# Fitting a nanobody to ribosomal protein L7ae

A tyrosine in a surface loop offers a broad aromatic ring at one end of this binding site, which continues across a short strand to a helix lined with polar side chains. The target is the 50S ribosomal protein L7ae from a Nitrosopumilales archaeon, and the binder is a nanobody of 121 residues. All structures and binding effects described here are computed predictions, with no laboratory measurement behind them.

Target sequence: MAKILEKAVKDGMKEGKCIMGTKQAITSVKNSKLIVLSNSIPQDALEKIRGAAKNGKVSTIDFNGSSVELGKLCGVQYRVSTLSLSSMNESDLKSILKESKREVE

Starting nanobody: QVQLVESGGGLVQAGGSLRLSCAASGFTGPIVQMHWYRQAPGKEREWVAAIDVDEDSTHYADSVKGRFTISRDNAKNTVYLQMNSLKPEDTAVYYCNVWGYLSPDRLDSYWGQGTQVTVSS

Co-folded model of the target and the binder:
Amino acid sequence: MAKILEKAVKDGMKEGKCIMGTKQAITSVKNSKLIVLSNSIPQDALEKIRGAAKNGKVSTIDFNGSSVELGKLCGVQYRVSTLSLSSMNESDLKSILKESKREVE
Amino acid sequence: QVQLVESGGGLVQAGGSLRLSCAASGFTGPIVQMHWYRQAPGKEREWVAAIDVDEDSTHYADSVKGRFTISRDNAKNTVYLQMNSLKPEDTAVYYCNVWGYLSPDRLDSYWGQGTQVTVSS
Repeated sequence: MAKILEKAVKDGMKEGKCIMGTKQAITSVKNSKLIVLSNSIPQDALEKIRGAAKNGKVSTIDFNGSSVELGKLCGVQYRVSTLSLSSMNESDLKSILKESKREVE
Repeated sequence: QVQLVESGGGLVQAGGSLRLSCAASGFTGPIVQMHWYRQAPGKEREWVAAIDVDEDSTHYADSVKGRFTISRDNAKNTVYLQMNSLKPEDTAVYYCNVWGYLSPDRLDSYWGQGTQVTVSS
């Protein structure tokens, strides 16, 4: 698991810069720096959020874990299928996206 | 200008109840997600409860399930935390965190100043 992504999520939660939920991520896509997707997100929801992210020119990243594990990372005790970070350290964002691009390629 | 006004904290005996309020003003668009957090002396802030307006859902930390209830009043833009069966370990400063729109494309979050809850044994 990429430790930089996990730290960015934890820091965002502490600062109140993470909003949770697929509907919330879609409706707030223009205010998002990064969208984080659990591996257990339902297919219909995944298609909607990827479409919204593409239209809003916002990067997405696949979290290597279920919605239960993403919720745990966020420090909440409920399932989180989608997480939107409204701000984050630019150095961390670049590192996360570079690592993600390498994994896909 | 967004303002969050928290109230309802105080000193209460173990087993007692308190109701916290967080009244929001100044948002020009919808409020979409609200949280309660708490921070005990010398500890990191921890999540307590959440309410999601669009999903019409509520969630709780395991340590407060069955004792605390989060709710909201749309007409007043206010979120509440009803705290029953209070324990000394619930002693903390309680903060509300509210997500809402300032314009159609601008979503931001705001924190209240906190309200002290002290539960004596």

Residues are numbered sequentially along each chain, without an antibody numbering scheme. Each variant is made from the running best and compared with it, beginning with the starting nanobody.

In the starting model, the binder's Trp47, Ala50 and His59 meet the target's Tyr78. Its third binding loop, CDR3, spreads across the target's Ile19 strand and reaches Thr27 to Asn31, while CDR1 and CDR2 approach the target's Gln24.

## The reach from Lys30 to Tyr78

What does D105Q/D108E do in CDR3? Predicted binding is about the same, so the starting design stays. The binder's Asp105 forms a salt bridge with the target's Lys30, whereas neutral Gln105 has a backbone hydrogen bond to Asn31. At binder position 108, aspartate only grazes the target's Lys17 and glutamate finds no lasting partner. The salt bridge appears dispensable in this combination.

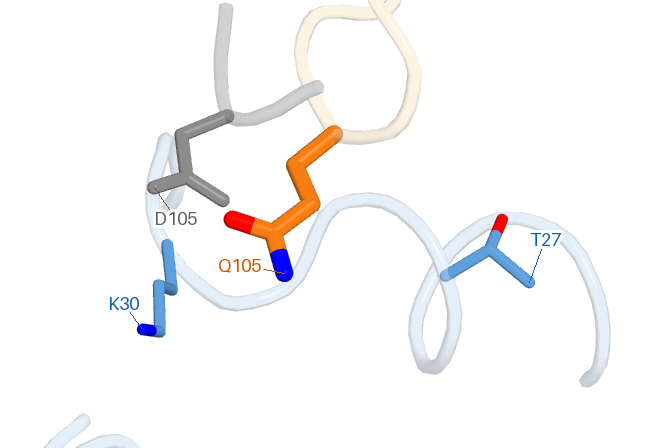
D105Q near the target's Thr27 and Lys30, with the old side chain gray, the new one orange and target residues blue. Each close-up shows one of several predicted models, with close polar atoms joined by dashes; the description keeps to bonds found in a majority of the models.

How does D52L/W99F, spanning CDR2 and CDR3, fare? This variant is expected to be a stronger binder and becomes the running best. Binder position 52 gives up a hydrogen bond to the target's Gln24 and lays leucine against Tyr78, which Ala50 no longer touches. Phe99 keeps tryptophan's contact with the target's Cys18 and Ile19, but not with Gly16 and Lys17. The binder's Tyr101 also settles against Thr27, and its Leu107 against Gln24. Leucine is a natural partner for an aromatic ring, but neither edit can be credited alone.

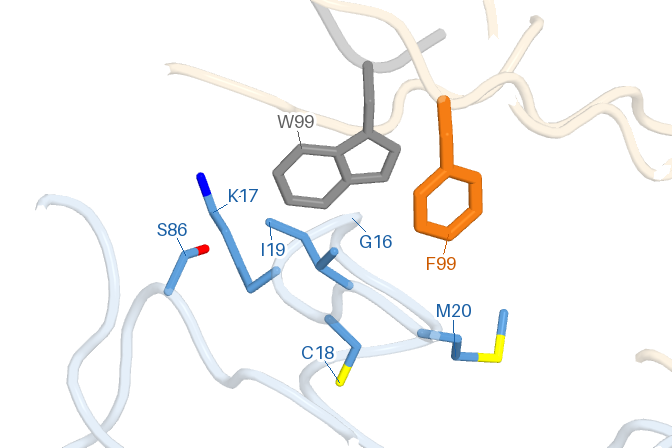
W99F beside the target's Gly16 to Met20 and Ser86.

What follows from Y101F, which removes a hydroxyl in CDR3? No real change in affinity is predicted, and Tyr101 stays. Both rings rest against the target's Thr27, suggesting that the hydroxyl adds little in this design.

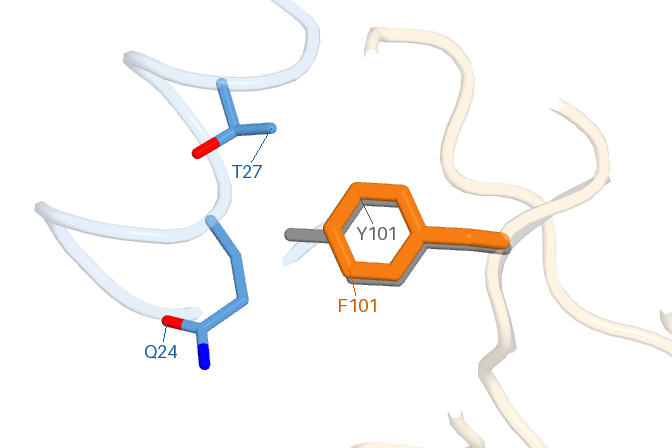
Y101F beside the target's Gln24 and Thr27.

What happens when D105E lengthens an acidic side chain in CDR3? The variant is expected to bind about equally well and is set aside. In the running best, Asp105 has just a backbone hydrogen bond to the target's Asn31. Glutamate keeps it, lies along the target's Lys30 and forms a salt bridge there. Charge pairs at a protein's surface compete with water, which may explain the lack of gain.

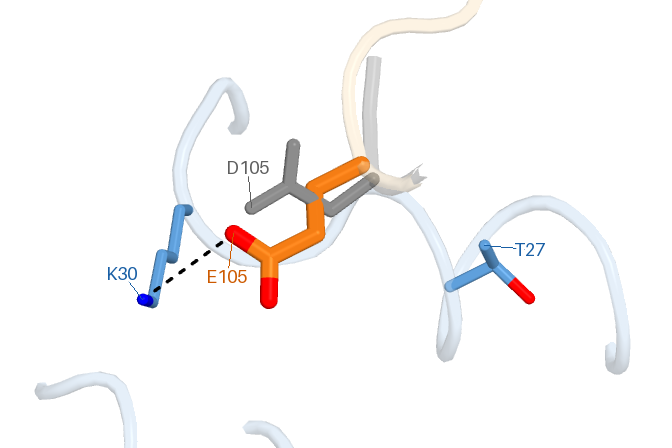
D105E with the target's Thr27 and Lys30.

What is the effect of L52T in CDR2? A weaker binder is expected, so Leu52 remains. Threonine, shorter and more polar, loses leucine's contact with the target's Tyr78. The binder's Ala50 returns to that ring, but its Phe99 comes away from Ile19. Position 52 seems to need more nonpolar reach than threonine has.

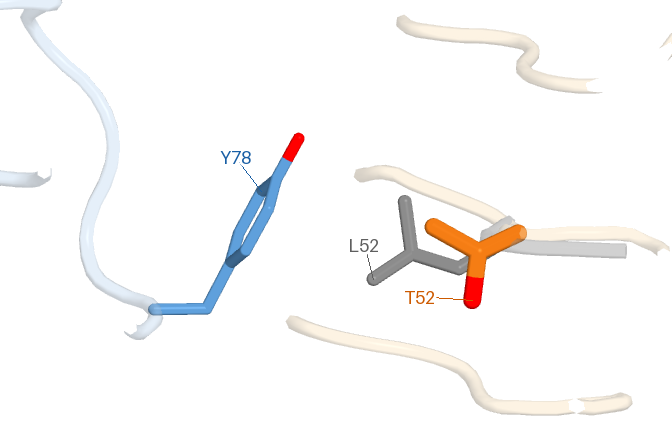
L52T near the target's Tyr78.

How about L52I/P104A, in CDR2 and CDR3? This pair is expected to make a weaker binder and is dropped. Isoleucine still meets the target's Tyr78, while Ala104 loses proline's faint touch on Thr27. The binder's Ala50 and Gln33 gain contact with Tyr78 and Met20, respectively. The contacts do not explain the decline, which could come from isoleucine's shape, a loop loosened without its proline, or both.

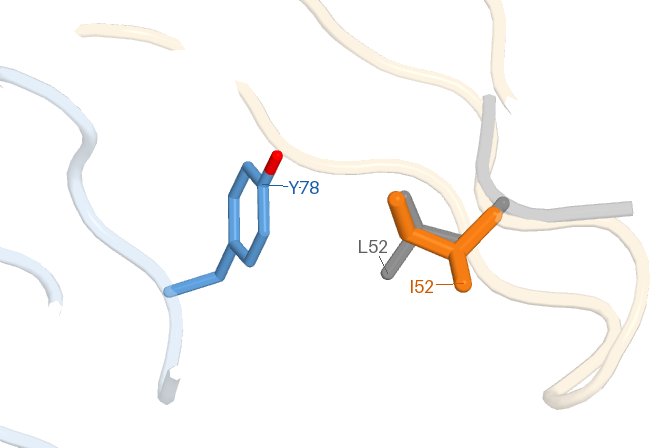
L52I next to the target's Tyr78.

## CDR3 along the helix and strand

Where does Y101N leave the design? It is expected to be a weaker binder, and the tyrosine is kept. The binder's Tyr101 leans on the target's Thr27, but asparagine holds no consistent contact. Since phenylalanine is tolerated, the missing ring is the likely cause.

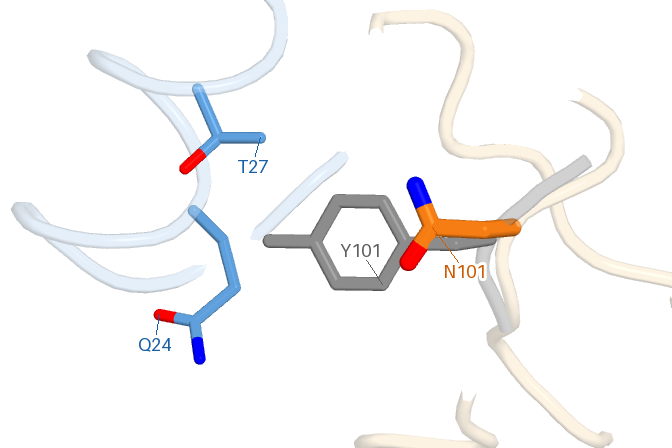
Y101N near the target's Gln24 and Thr27.

What comes of D105T/S109Y, both in CDR3? The prediction is a far weaker binder, and neither edit is carried forward. Thr105 loses the backbone hydrogen bond to the target's Asn31 and only brushes Thr27 and Lys30. Serine's hydrogen bond to the target's Gly16 backbone gives way to Tyr109 lying against Gly16, Lys17 and Ser86, with hydrogen bonds to the Lys17 backbone and Ser86.

Elsewhere, the binder's Glu44 gains a salt bridge to Lys14, its Asp62 loses a backbone hydrogen bond to Gln77, and its Leu107 shifts from Ile19 to Thr27. Such scattered changes suggest that the nanobody sits differently, though the blame cannot be divided between the edits.

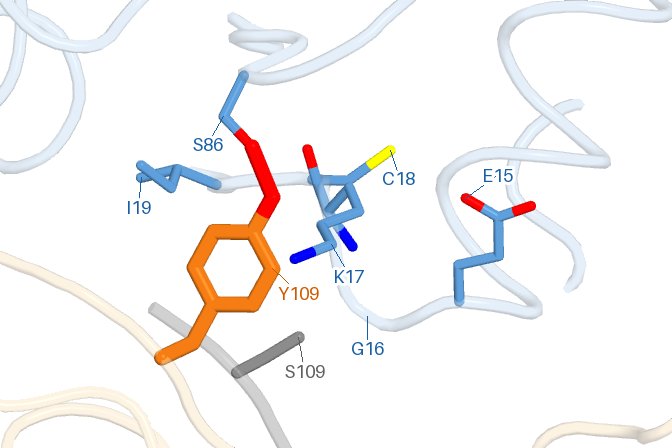
S109Y among the target's Glu15 to Ile19 and Ser86.

How does the design respond to L107F in CDR3? It is expected to be a stronger binder, and this variant becomes the running best. Phenylalanine touches the same target residues as leucine, Ile19 and Gln24, while the binder's Asp105 loses its backbone hydrogen bond to Asn31. The larger, flat side chain plausibly fills the space between strand and helix more completely.

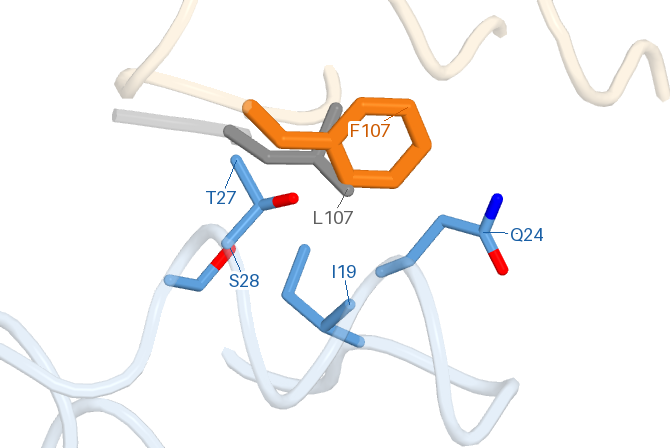
L107F with the target's Ile19, Gln24, Thr27 and Ser28.

What does Y101L do, now that Phe107 is in place? Expected binding is weaker, so Tyr101 stays. Leucine only skims the target's Thr27, where tyrosine rests against it. Being hydrophobic is apparently not enough without the ring's reach and shape.

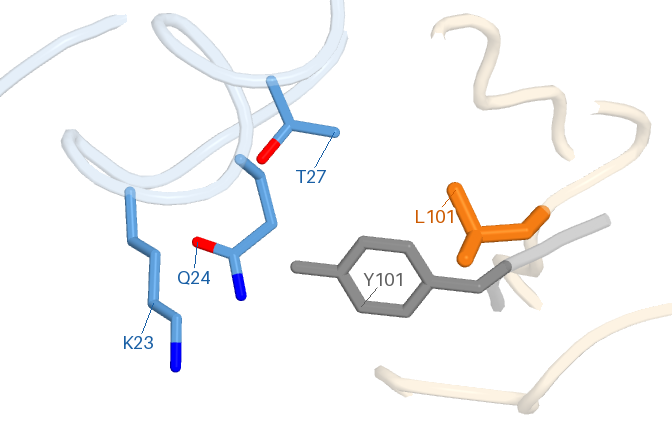
Y101L near the target's Lys23, Gln24 and Thr27.

And Y101N on this same background? Again a weaker binder is expected, and the edit is discarded. Asparagine loses tyrosine's contact with the target's Thr27, and a new contact between the binder's Phe107 and Ser28 does not compensate. The preference for a ring thus appears with either residue at position 107.

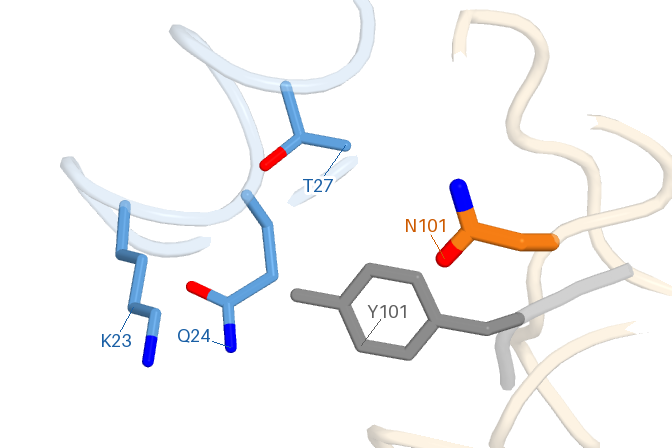
Y101N alongside the target's Lys23, Gln24 and Thr27.

What results when F99D/Y101T replaces two CDR3 rings with small polar groups? The variant is expected to be a far weaker binder and is not kept. Asp99 loses phenylalanine's contact with the target's Ile19, and Thr101 loses tyrosine's contact with Thr27. The binder's Asp54 also loses a hydrogen bond to Gln24, although its Asp62 gains one to Gln77. A charge is a poor match for nonpolar Ile19, but the other edits at position 101 suggest that threonine shares the cost.

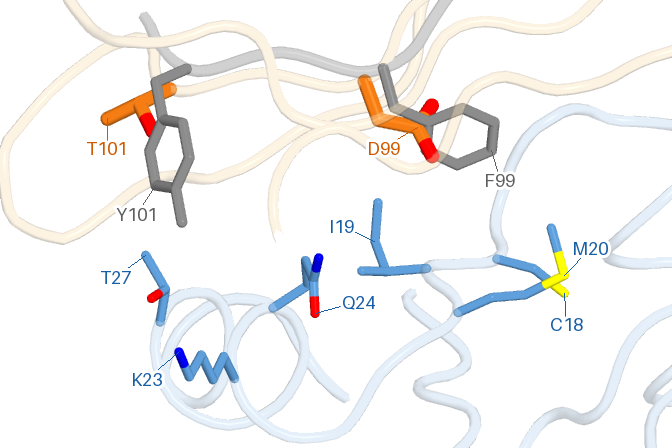
F99D/Y101T facing the target's Cys18 to Met20, Lys23, Gln24 and Thr27.

## Around Tyr78 and Met20

What does L52I do on its own? It is expected to yield a weaker binder, leaving leucine in place. Both isomers touch the target's Tyr78, so the contacts alone give no explanation. Isoleucine and threonine both branch right beside the backbone, and that shape may fit this CDR2 position poorly.

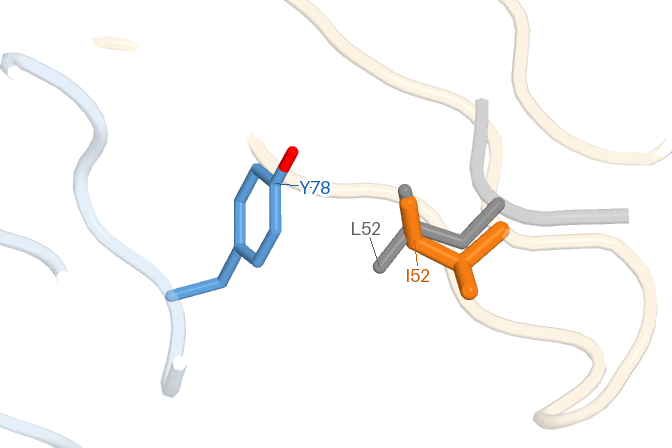
The single edit L52I beside the target's Tyr78.

How does A50M, also in CDR2, turn out? A far weaker binder is expected, and alanine is retained. In the running best, Ala50 touches the target's Tyr78, whereas methionine reaches Met20 instead. The binder's His35 loses its hydrogen bond to Tyr78, its Trp47 leaves Gln77 and Tyr78, and its Tyr37 meets Met13 and Lys14. The likely reading is that the longer side chain crowds the space around Tyr78 and forces a different pose.

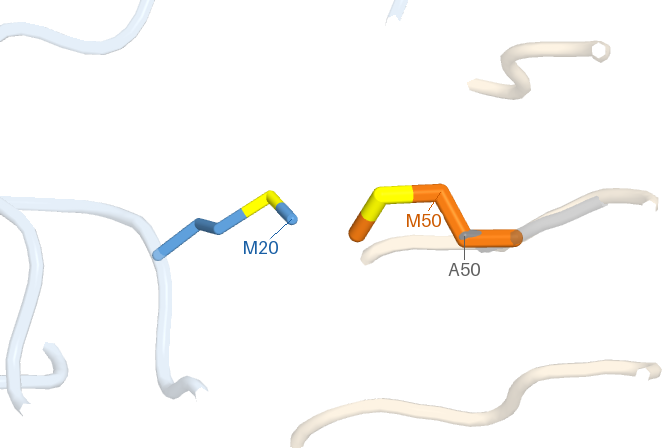
A50M and the target's Met20, with the old binder laid onto the new pose.

What about S109Y alone in CDR3? Predicted affinity is essentially unchanged, so Ser109 stays. Tyrosine trades the hydrogen bond to the target's Gly16 backbone for contact with Ile19 and a hydrogen bond to the Met20 backbone. The binder's Phe99, Tyr101 and Phe107 rearrange along the target helix, and its His35 loses the bond to Tyr78. Gains and losses seem to cancel. The large drop with D105T/S109Y may therefore reflect Thr105, the pairing or the earlier background.

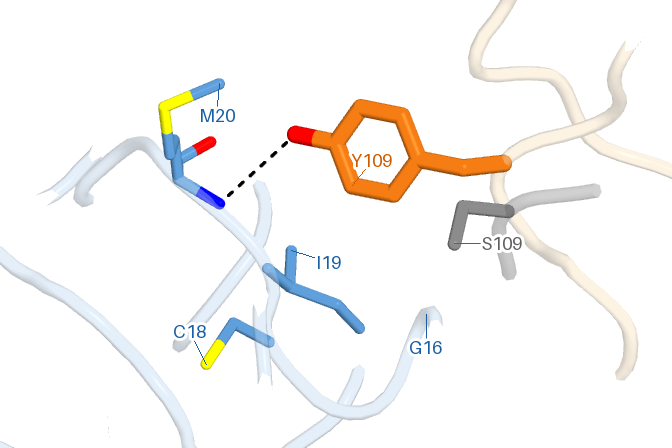
S109Y with the target's Gly16, Cys18, Ile19 and Met20.

## Beside Gln24

What changes with F107H in CDR3? This variant is expected to be a weaker binder, so Phe107 is kept. Histidine still touches the target's Ile19 but exchanges Gln24 for Ser28, to which it hydrogen bonds. The binder's Tyr101 gains a hydrogen bond to Gln24, and its Asp105 and Arg106 engage Asn31. These additions apparently cannot replace a larger, nonpolar ring beside Ile19.

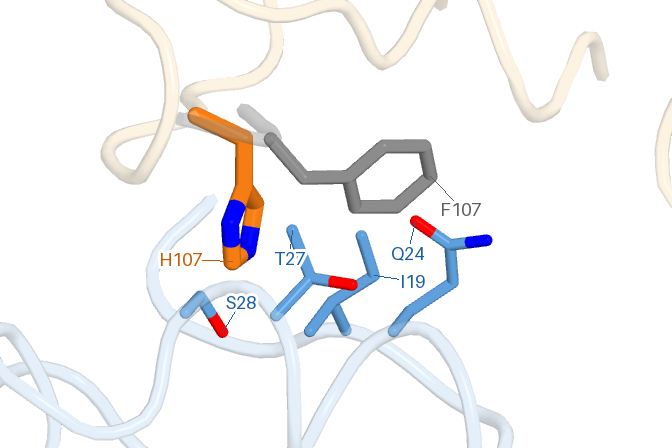
F107H among the target's Ile19, Gln24, Thr27 and Ser28.

What does V32K do in CDR1? The result is expected to be a far stronger binder, and it becomes the running best. Valine hardly reaches the target's Gln24, while the long lysine side chain lies against it. The binder's Gln33 gains a hydrogen bond to the Cys18 backbone, and both Gln33 and Leu52 now touch Met20. Its Asp54 loses a hydrogen bond to Gln24, and Tyr101 leaves Thr27. Lys32 forms no salt bridge with the target, so the benefit may come from its length and a closer seating on the strand.

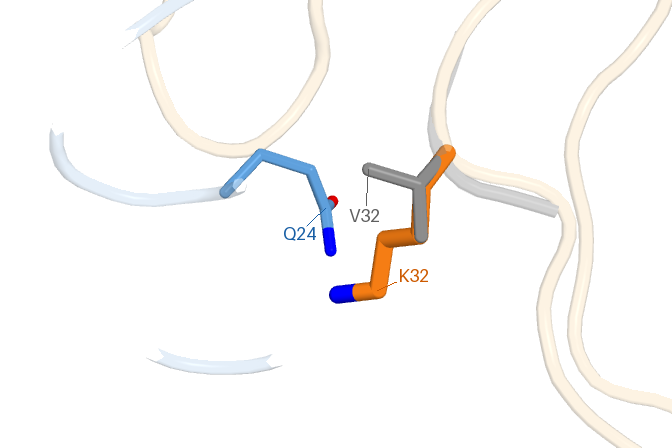
V32K and the target's Gln24, with the old binder laid onto the new pose.

With Lys32 present, what does F107L do? It is expected to give a weaker binder, and phenylalanine stays. Here Phe107 spans the target's Ile19, Gln24, Ser28 and Asn31, with a backbone hydrogen bond to Asn31. Leucine retains only contact with Ile19 and Asn31. The binder's Gln33, Val53 and Asp54 gain hydrogen bonds to Gln24, but its Lys32 and Tyr101 let go of that residue, and Ser109 loses a backbone bond to Lys17. The larger ring again seems the better fit.

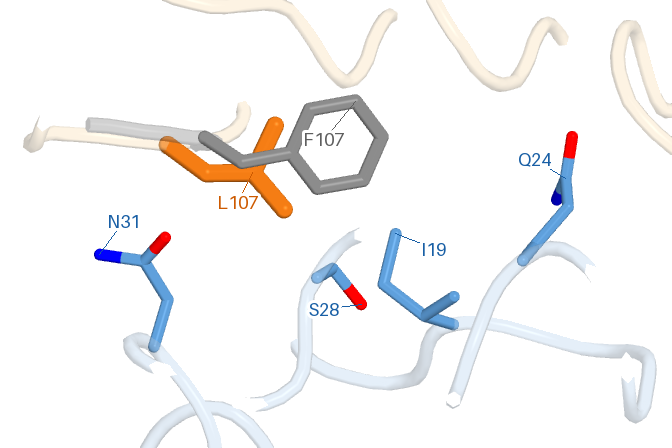
F107L near the target's Ile19, Gln24, Ser28 and Asn31.

## The whole interface

The best design overall carries V32K/D52L/W99F/L107F. It is expected to be a far stronger binder than the starting nanobody, and its interface is predicted with confidence.

Final nanobody: QVQLVESGGGLVQAGGSLRLSCAASGFTGPIKQMHWYRQAPGKEREWVAAILVDEDSTHYADSVKGRFTISRDNAKNTVYLQMNSLKPEDTAVYYCNVFGYLSPDRFDSYWGQGTQVTVSS

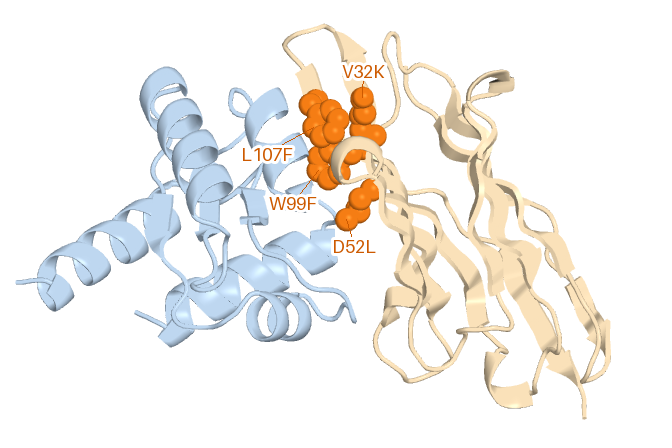
The final complex, with the target pale blue, the binder pale orange and the side chains that differ from the start as orange spheres.

At the target's Tyr78, the predictions favor a snug surround made by the binder's Trp47, His59 and Leu52, with His35 supplying a hydrogen bond. Leucine is preferred to isoleucine or threonine at position 52, and position 50 does better with small alanine than with methionine.

At the target's Ile19 and the adjoining helix, they favor aromatic side chains. Binder position 107 prefers phenylalanine to leucine or histidine, and position 101 accepts tyrosine or phenylalanine over leucine or asparagine. Phe99 covers the strand, though its contribution is never isolated. Beside the target's Gln24, lysine at binder position 32 is strongly favored over valine.

The binder's Gln33, Ser109 and Trp111 hydrogen bond to the target's backbone, and Asp105 and Asp108 pair with Lys30 and Lys17, although changing those acids to glutamine or glutamate makes little predicted difference. Above all, the predictions favor preserving close, well-shaped contacts, and they argue against crowding Tyr78 or trading the CDR3 rings for smaller polar groups.